The target was a nitrite reductase from an unclassified Vibrio, possibly a single domain of it.

Target sequence: MSPDKEQQKVVKLAVPLTIDEIIGEIQDKLREDKNNADLWFQLGQGYFANGEFDNANTCFDYVIRLTDEPSSTVFAAKATAQYYISSQRMTDEVMELLDIALSKDRLNDTALMLIANDHFISFRYDQAIETWQKVLDSERQGIDRVTIINSINKTQQLQNN

Starting nanobody, numbered sequentially along the chain: QVQLVESVGGLVQPGDSLRLSCAASGPTFRILYMAWFRQVPGKEREFVSHISSSDRTYYADSVEGRFTISRDSAKRTVYLQMNTLAPEDTAAYYCAAGSKLSPGSFLPIGYDSWGQGTLVTVSS

In silico complex, binder last:
């Protein structure tokens, strides 16, 4: 019996998970490795995608406590959770978290995307476009450049009305 | 790639109801959440509603209590039931789907698939 055929069958049987199932698997791993900051960050992302912003914020606080040098990304994630907790307001707390995130990485995509969104919904279209352009110009991998370009194009169309 | 097709919108009177649907095709097993956005020319594009792959829902304050997001049993079609429509609900409505966990999952950037949009007009 060929190992390649068995490996192909196992891959074909992979079943996609819901967000609650992903959360449950992360929680199981945390029961065995309670101080794993990466698992806490993944859990926070799961809660955030479910709209559970308070739970997400708590997870990101754990990441910050467990990490000697917390990344720009966790501060940006906490800022984003707080932004939605505050009904999409740039409160002093949100702005402080974004300042920390950008001091650690001036091109953090999570922080810049939140800032661009807040500019956009506040009709500050020039600032939204400028902020999205910073993300595009970063030359970083893993950025969904097509979505950002579409956002810029749509916003420019709104300006020309 | 995931493709999204919205139902035809409509012209309705204030106080009417309308139900939008959005059918997903392609590798739909990758979808972790879906949402509705709307855009009025000359005004902000705004988030309307979100449903996760676990059927948890979230609504913008402006529509909570009037709009309901749901999915069919196959999880391939998402619906937006819009009740008590008012002229300020006039907009192009866009269906969107996201396939990655992200702090941006309530922002347009968190959605990697979009419908073409469908117009809902509520007469004044």
């Amino acid at each position: 019996m060929s190992p390649d055929k068995e490996q192909q069958k196992v891959v074909k049987l992979a079943v996609p998970l819901t967000i609650d199932e992903i959360i449950g698997e992360i929680q199981d791993k945390l029961r065995e490795d309670k101080n794993n900051a990466d698992l806490w960050f993944q859990l926070g992302q799961g809660y955030f995608a479910n709209g559970e912003f308070d739970n997400a914020n708590t997870c990101f606080d754990y990441v910050i406590r467990l990490t000697d040098e917390p990344s720009s990304t966790v501060f940006a994630a906490k800022a984003t959770a707080q932004y939605y907790i505050s009904s999409q307001r740039m409160t002093d707390e949100v702005m402080e978290l974004l300042d920390i995130a950008l001091s650690k990485d001036r091109l953090n995509d999570t922080a810049l995307m939140l800032i661009a969104n807040d500019h956009f919904i506040s009709f500050r279209y020039d600032q939204a476009i400028e902020t999205w352009q910073k993300v595009l110009d970063s030359e970083r991998q893993g950025i969904d450049r097509v979505t950002i370009i579409n956002s810029i194009n749509k916003t420019q169309q709104l300006q020309n009305n | 790639q995931v493709q999204l097709v919205e139902s035809v919108g409509g012209l309705v009177q204030p106080g009417d109801s309308l139900r939008l649907s959005c059918a997903a095709s392609g590798p739909t097993f990758r979808i972790l959440y879906m949402a509705w956005f709307r855009q009025v020319p000359g005004k902000e594009r705004e988030f309307v509603s979100h449903i996760s792959s676990s059927d948890r829902t979230y609504y913008a304050d402006s529509v909570e209590g009037r709009f309901t997001i749901s999915r069919d049993s196959a999880k391939r079609t998402v619906y937006l039931q819009m009740n008590t429509l008012a002229p300020e609900d006039t907009a192009a409505y866009y269906c969107a789907a996201g396939s990655k966990l992200s702090p941006g999952s309530f922002l347009p950037i968190g959605y990697d698939s979009w419908g073409q949009g469908t117009l809902v007009t509520v007469s004044s």

All structures and binding outcomes here came from computational prediction, and none was measured.

The first trial changed binder Leu32 to Arg in CDR1 and Ser53 to Asn in CDR2. Leu32 had rested against target Ile19, while Ser53 had touched target Thr18 and hydrogen-bonded to the Ile19 backbone. The pair greatly hurt predicted binding, and the starting design remained the reference, the best design so far. No reliable pose emerged. A charge beside the hydrophobic Ile19 may have been costly, although neither substitution was tested alone.

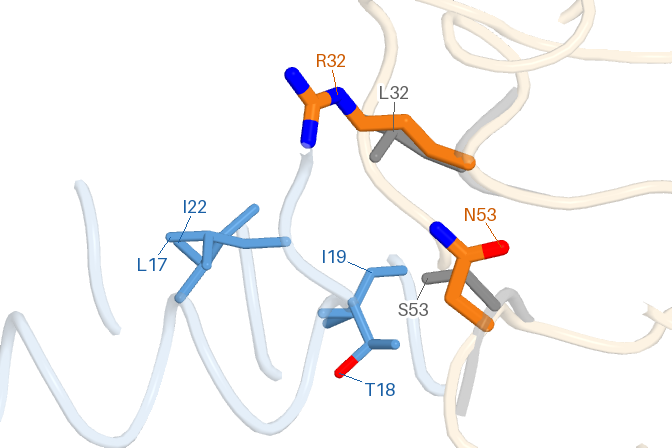
Leu32 to Arg and Ser53 to Asn, overlaid on the reference pose near target Thr18 and Ile19, with old side chains gray, new ones orange and target residues blue. Here and below, any dashes link polar atoms that lie close in one sampled model; some don't hold up in repeat predictions, and the text doesn't count them.

The second trial made three substitutions in CDR3: Ser102 to Ala, Ser105 to Glu and Phe106 to Tyr. Ser102 had grazed target Gln45 and Phe48, Ser105 had lain against target Phe48 and Ala49, and Phe106 had nestled among target Phe48, Gly51, Phe53 and Tyr84. Predicted affinity fell sharply, and the variant could not be placed with confidence. The largely nonpolar patch may have accommodated a carboxylate or an added hydroxyl poorly.

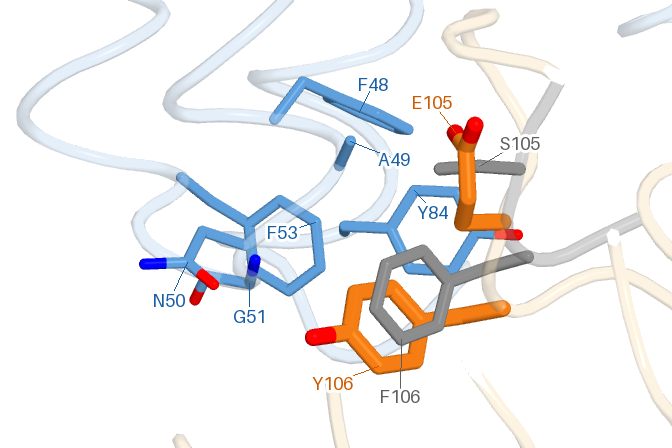
Phe106 to Tyr and Ser105 to Glu beside target Phe48, Ala49, Phe53 and Tyr84.

In CDR2, Ser54 to Tyr was combined with Arg56 to Asn. Ser54 had hydrogen-bonded to target Asp20 and the neighboring backbone, and Arg56 had formed salt bridges with target Asp20 and Glu52. The change was very damaging to modelled binding. With no dependable pose, the cause was uncertain, but a bulky ring and the loss of a positive charge could each have disturbed this acidic region.

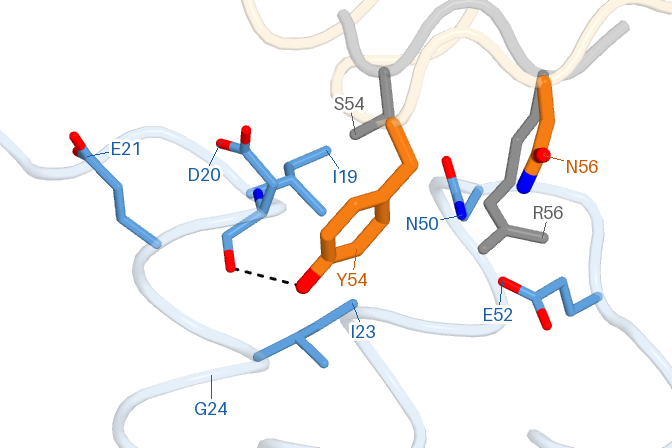
Ser54 to Tyr and Arg56 to Asn near target Asp20, Asn50 and Glu52.

The next trial changed Pro103 to Asn, Ser105 to Asn and Asp112 to Tyr, all in CDR3. Pro103 had sat against target Ala77, Thr80 and Thr110, Ser105 had met target Phe48 and Ala49, and Asp112 had only brushed target Asp144. Carrying these substitutions, the binder was predicted to interact far more weakly than the reference. Its placement was uncertain, perhaps because the new amides would have shed water without finding hydrogen-bond partners.

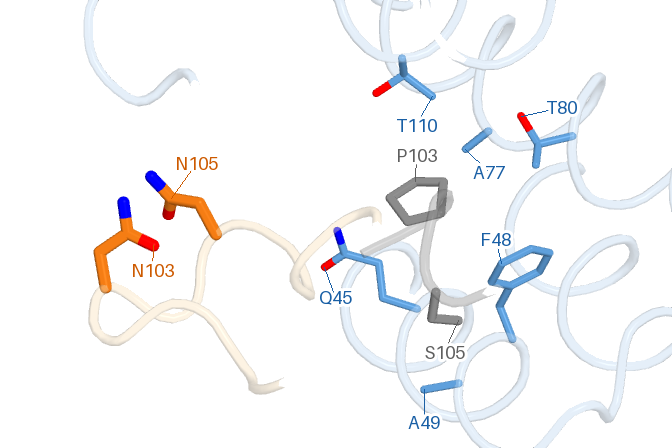
Pro103 to Asn and Ser105 to Asn, overlaid on the reference pose near target Phe48, Ala77 and Thr110.

Tyr33 to Ala removed a CDR1 ring that had leaned on target Ala49. The target was predicted to associate far less readily with this variant, and no convincing complex was obtained. The ring may also have supported the neighboring binder loops, since its small contact with the target hardly explained so large an effect.

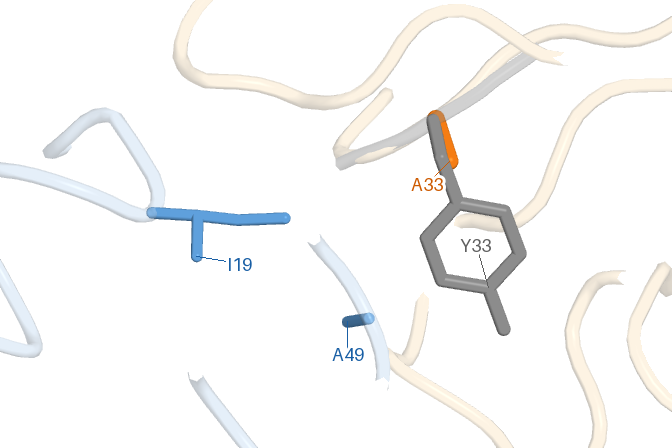
Tyr33 to Ala, overlaid on the reference pose near target Ile19 and Ala49.

Ser105 to Val was then evaluated alone, at the CDR3 position facing target Phe48 and Ala49. It hurt predicted binding and left the pose in doubt. Valine would ordinarily suit such nonpolar neighbors, so the contacts offered no explanation.

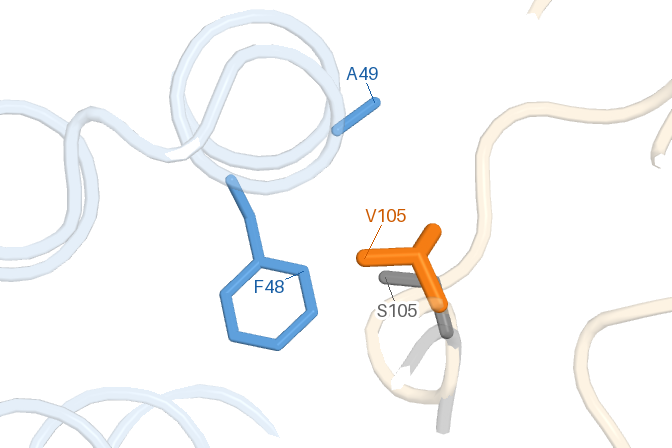
Ser105 to Val beside target Phe48 and Ala49.

The seventh trial paired Arg56 to Lys with Ile109 to Glu. Arg56 had bridged target Asp20 and Glu52, and Ile109, in CDR3, had packed against target Met113, Thr147 and Ile148. Predicted affinity dropped steeply, with no trustworthy pose. Lysine preserved the positive charge, whereas glutamate brought a charge to a hydrophobic contact, making it the likelier cause.

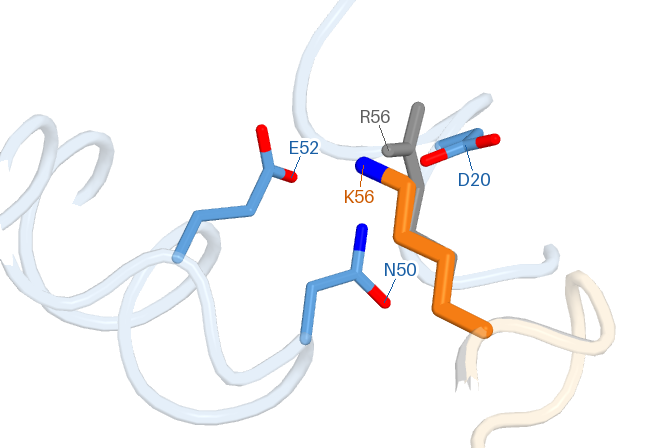
Arg56 to Lys, overlaid on the reference pose near target Asp20, Asn50 and Glu52.

Arg56 to Lys and Ser105 to Val were next combined with Pro103 to Leu, replacing the proline that had touched target Ala77, Thr80 and Thr110. The change greatly helped predicted binding, and the variant became the reference, with all three substitutions carried forward. Leu103 gave up target Thr80 but reached target Phe48 and Phe60. Val105 kept the serine's partners, and Lys56 retained the salt bridge to target Glu52 while losing that to Asp20. Fuller hydrophobic packing at position 103 was a plausible reason, though leucine was never tested alone. Valine, unfavorable by itself, was evidently acceptable in this setting.

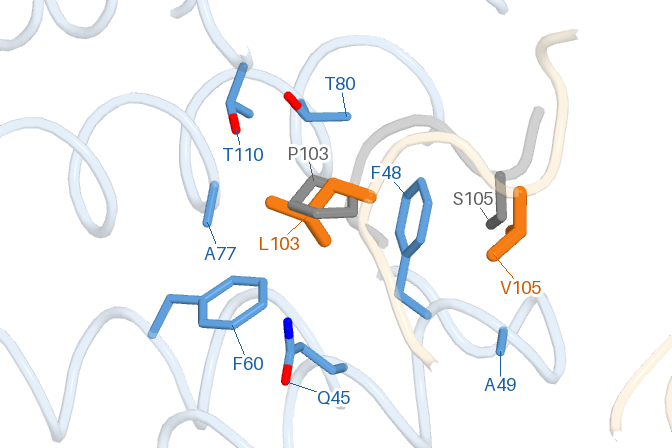
Pro103 to Leu and Ser105 to Val among target Phe48, Ala49, Phe60, Ala77 and Thr110.

Ser54 to Asp replaced the CDR2 hydroxyl that had hydrogen-bonded around target Asp20. The variant's computed interaction roughly matched that of the reference, and it was not retained. Asp54 made hydrogen bonds to target Thr18, Asn50 and the Asp20 backbone, but lay close to the negative charge of Asp20. The new bonds and the repulsion may have cancelled.

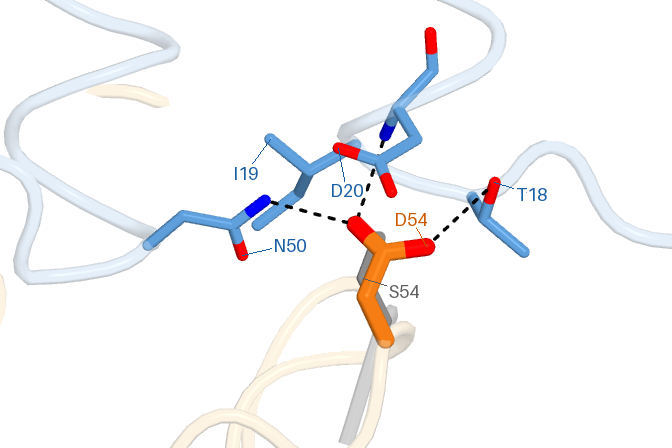
Ser54 to Asp near target Thr18, Asp20 and Asn50.

The tenth trial changed Phe29 to Ser, Phe106 to Gly and Leu107 to Asp. Phe29, in CDR1, had covered target Pro16, Phe106 had met target Phe48, Phe53 and Tyr84, and Leu107 had touched target Asn117. Predicted association was much poorer than for the reference, and no pose was credible. Removing so much hydrophobic surface probably undermined the interface, though the individual costs could not be separated.

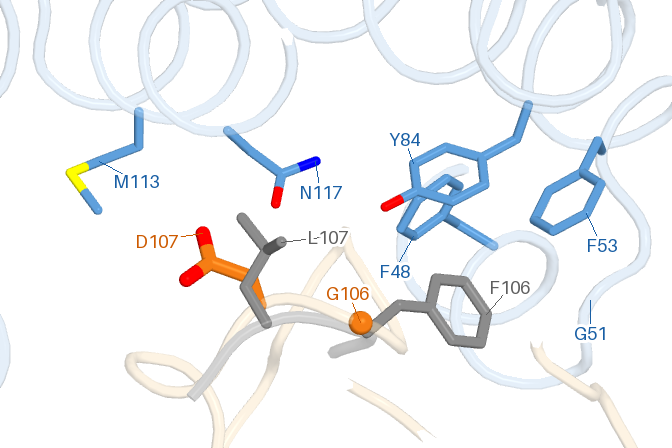
Phe106 to Gly and Leu107 to Asp, overlaid on the reference pose near target Phe48, Phe53, Tyr84 and Asn117.

Ser54 to Pro was evaluated together with Leu103 to Met. The serine had bonded to target Asp20, and the leucine had occupied the pocket lined by target Phe48, Phe60, Ala77 and Thr110. The pair helped predicted binding and gave a new reference. Met103 kept those neighbors and added target Thr80. Pro54 made no lasting contact, binder Ser53 lost its hold on the target, and Lys56 still touched target Glu52 but without a salt bridge. Flexible methionine may have fitted the pocket better, or proline may have stiffened CDR2. Either way, those polar contacts appeared dispensable.

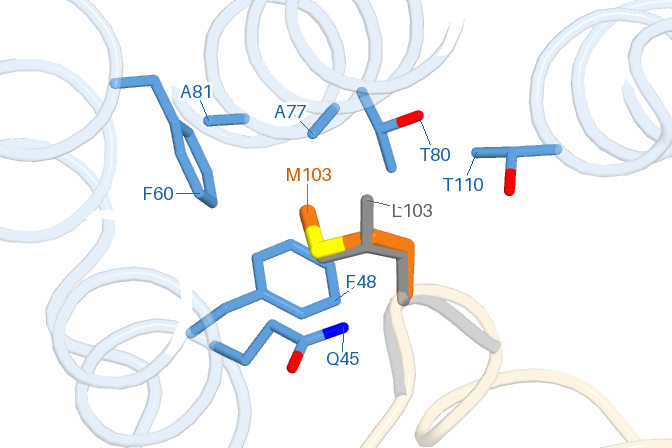
Leu103 to Met among target Phe48, Phe60, Ala77, Thr80 and Thr110.

Met103 to Asn then altered that pocket's occupant alone. Predicted affinity went down severely, and the binder had no well-defined position. A short, polar amide probably could not replace methionine's packing against target Phe48 and Phe60, which also fitted the earlier trial containing Asn103.

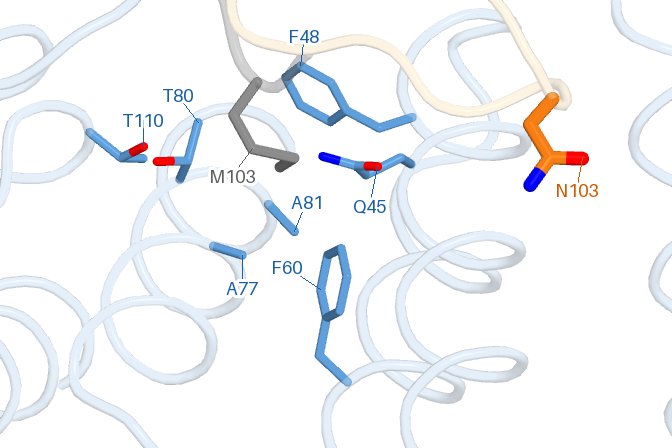
Met103 to Asn, overlaid on the reference pose near target Phe48, Phe60 and Thr80.

Arg30 to Ile changed a CDR1 residue that had made no persistent contact with the target. The substitution badly hurt modelled binding. Ile30 likewise found no partner. Binder Phe29 lost target Pro16, while Lys56 regained its salt bridge and Leu101 touched target Gly46. These shifts did not explain the size of the loss, although CDR1 may have changed shape.

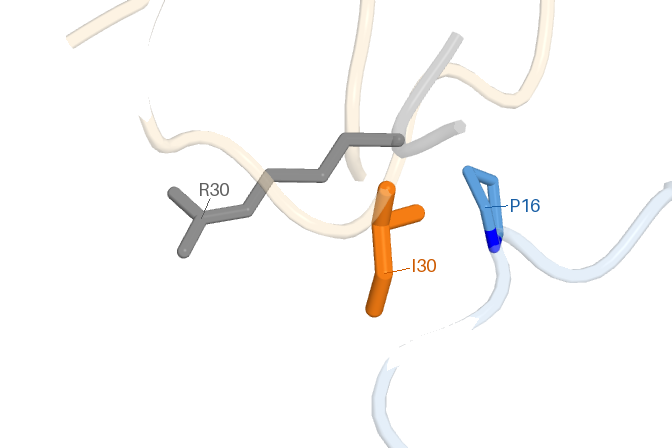
Arg30 to Ile, shown with target Pro16.

The following trial joined Phe29 to Leu with Phe106 to Asn, replacing the rings that had met target Pro16 and the cluster of target Phe48, Phe53 and Tyr84, respectively. The binder was expected to form a far weaker interaction than the reference, and its pose was unreliable. Leucine at least remained hydrophobic, so suspicion fell more on Asn106, without proof.

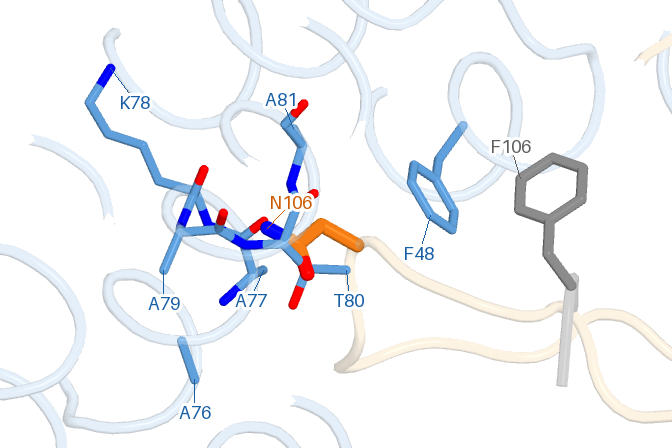
Phe106 to Asn, overlaid on the reference pose near target Phe48, Thr80 and Ala81.

Gly104 to Phe added a side chain at a CDR3 position that had lacked any stable target contact. The target was predicted to associate more readily with this variant, which became the reference. Phe104 lay against target Asp109, Thr110 and Met113. Elsewhere, binder Phe29 reached target Val15, and framework Glu44 gained a salt bridge with target Lys154. The ring probably helped by burying previously unused surface beside the Met103 pocket.

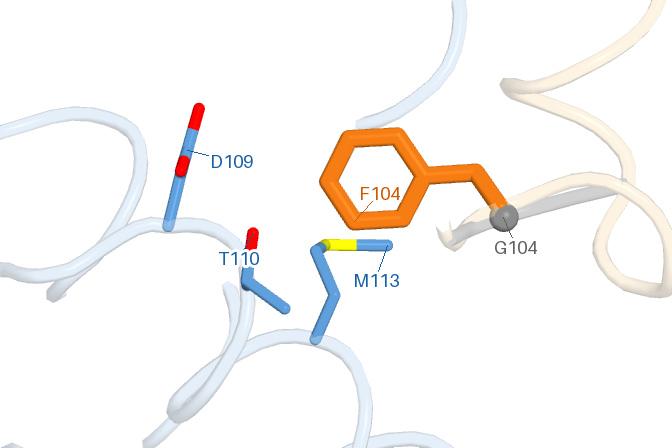
Gly104 to Phe against target Asp109, Thr110 and Met113.

Leu101 to Ala shortened a CDR3 side chain that had packed against target Ile19, Ile22 and Gln45. It strongly hurt predicted binding, and no secure pose remained. A methyl group was probably too small to reach the target's isoleucines.

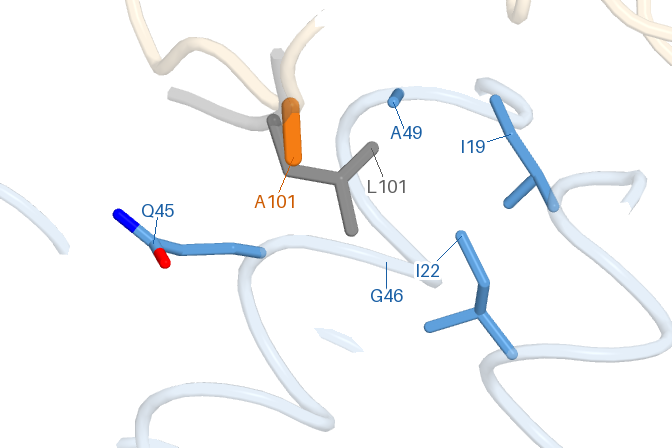
Leu101 to Ala, overlaid on the reference pose near target Ile19, Ile22 and Gln45.

Leu101 to Ile was then paired with Ile109 to Leu. The old residues had touched target Ile19, Ile22 and Gln45, and target Met113, Asp144, Thr147 and Ile148, respectively. Predicted affinity stayed about the same, and the reference was kept. Ile101 added target Gly46 and Ala49, while Leu109 exchanged target Ile148 for Ile143. Hydrophobic bulk seemed to matter more than the position of the branch.

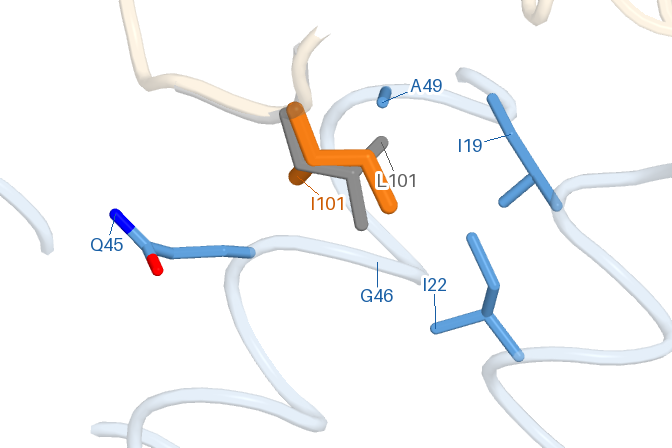
Leu101 to Ile among target Ile19, Ile22, Gln45, Gly46 and Ala49.

The best design overall carried Ser54 to Pro, Arg56 to Lys, Pro103 to Met, Gly104 to Phe and Ser105 to Val. It had a confidently modelled interface and was predicted to bind far better than the starting nanobody.

Final sequence: QVQLVESVGGLVQPGDSLRLSCAASGPTFRILYMAWFRQVPGKEREFVSHISSPDKTYYADSVEGRFTISRDSAKRTVYLQMNTLAPEDTAAYYCAAGSKLSMFVFLPIGYDSWGQGTLVTVSS

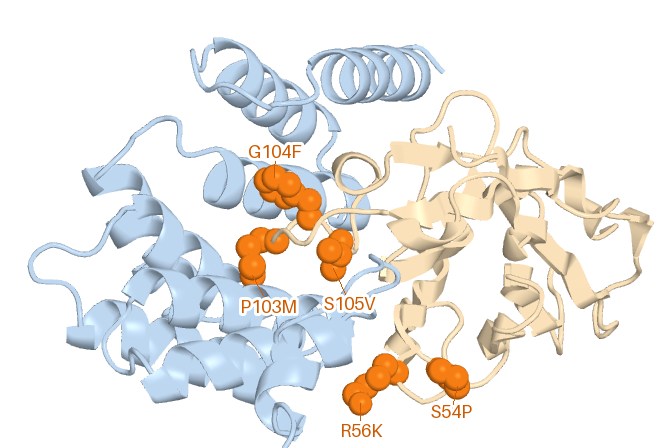
The final complex, with the target pale blue, the binder pale orange and side chains that differ from the start as orange spheres.

Against this target, the predictions favored a hydrophobic CDR3 spread across the helices. They favored leucine or isoleucine at binder position 101 against target Ile19 and Ile22, methionine or leucine at 103 reaching target Phe48 and Phe60, and phenylalanine at 104 over target Thr110 and Met113. The best designs also kept Phe106 among the target's aromatic rings and a branched aliphatic residue at 109 beside target Met113, while Val105 suited them only in combination with other substitutions. In CDR2, position 54 accepted serine, aspartate or proline, and every favored design had a positive residue at 56 near target Glu52. The predictions argued against shrinking the hydrophobic anchors, placing polar or charged groups on them, or disturbing CDR1, where even Arg30, with no steady target contact, was costly to replace with isoleucine.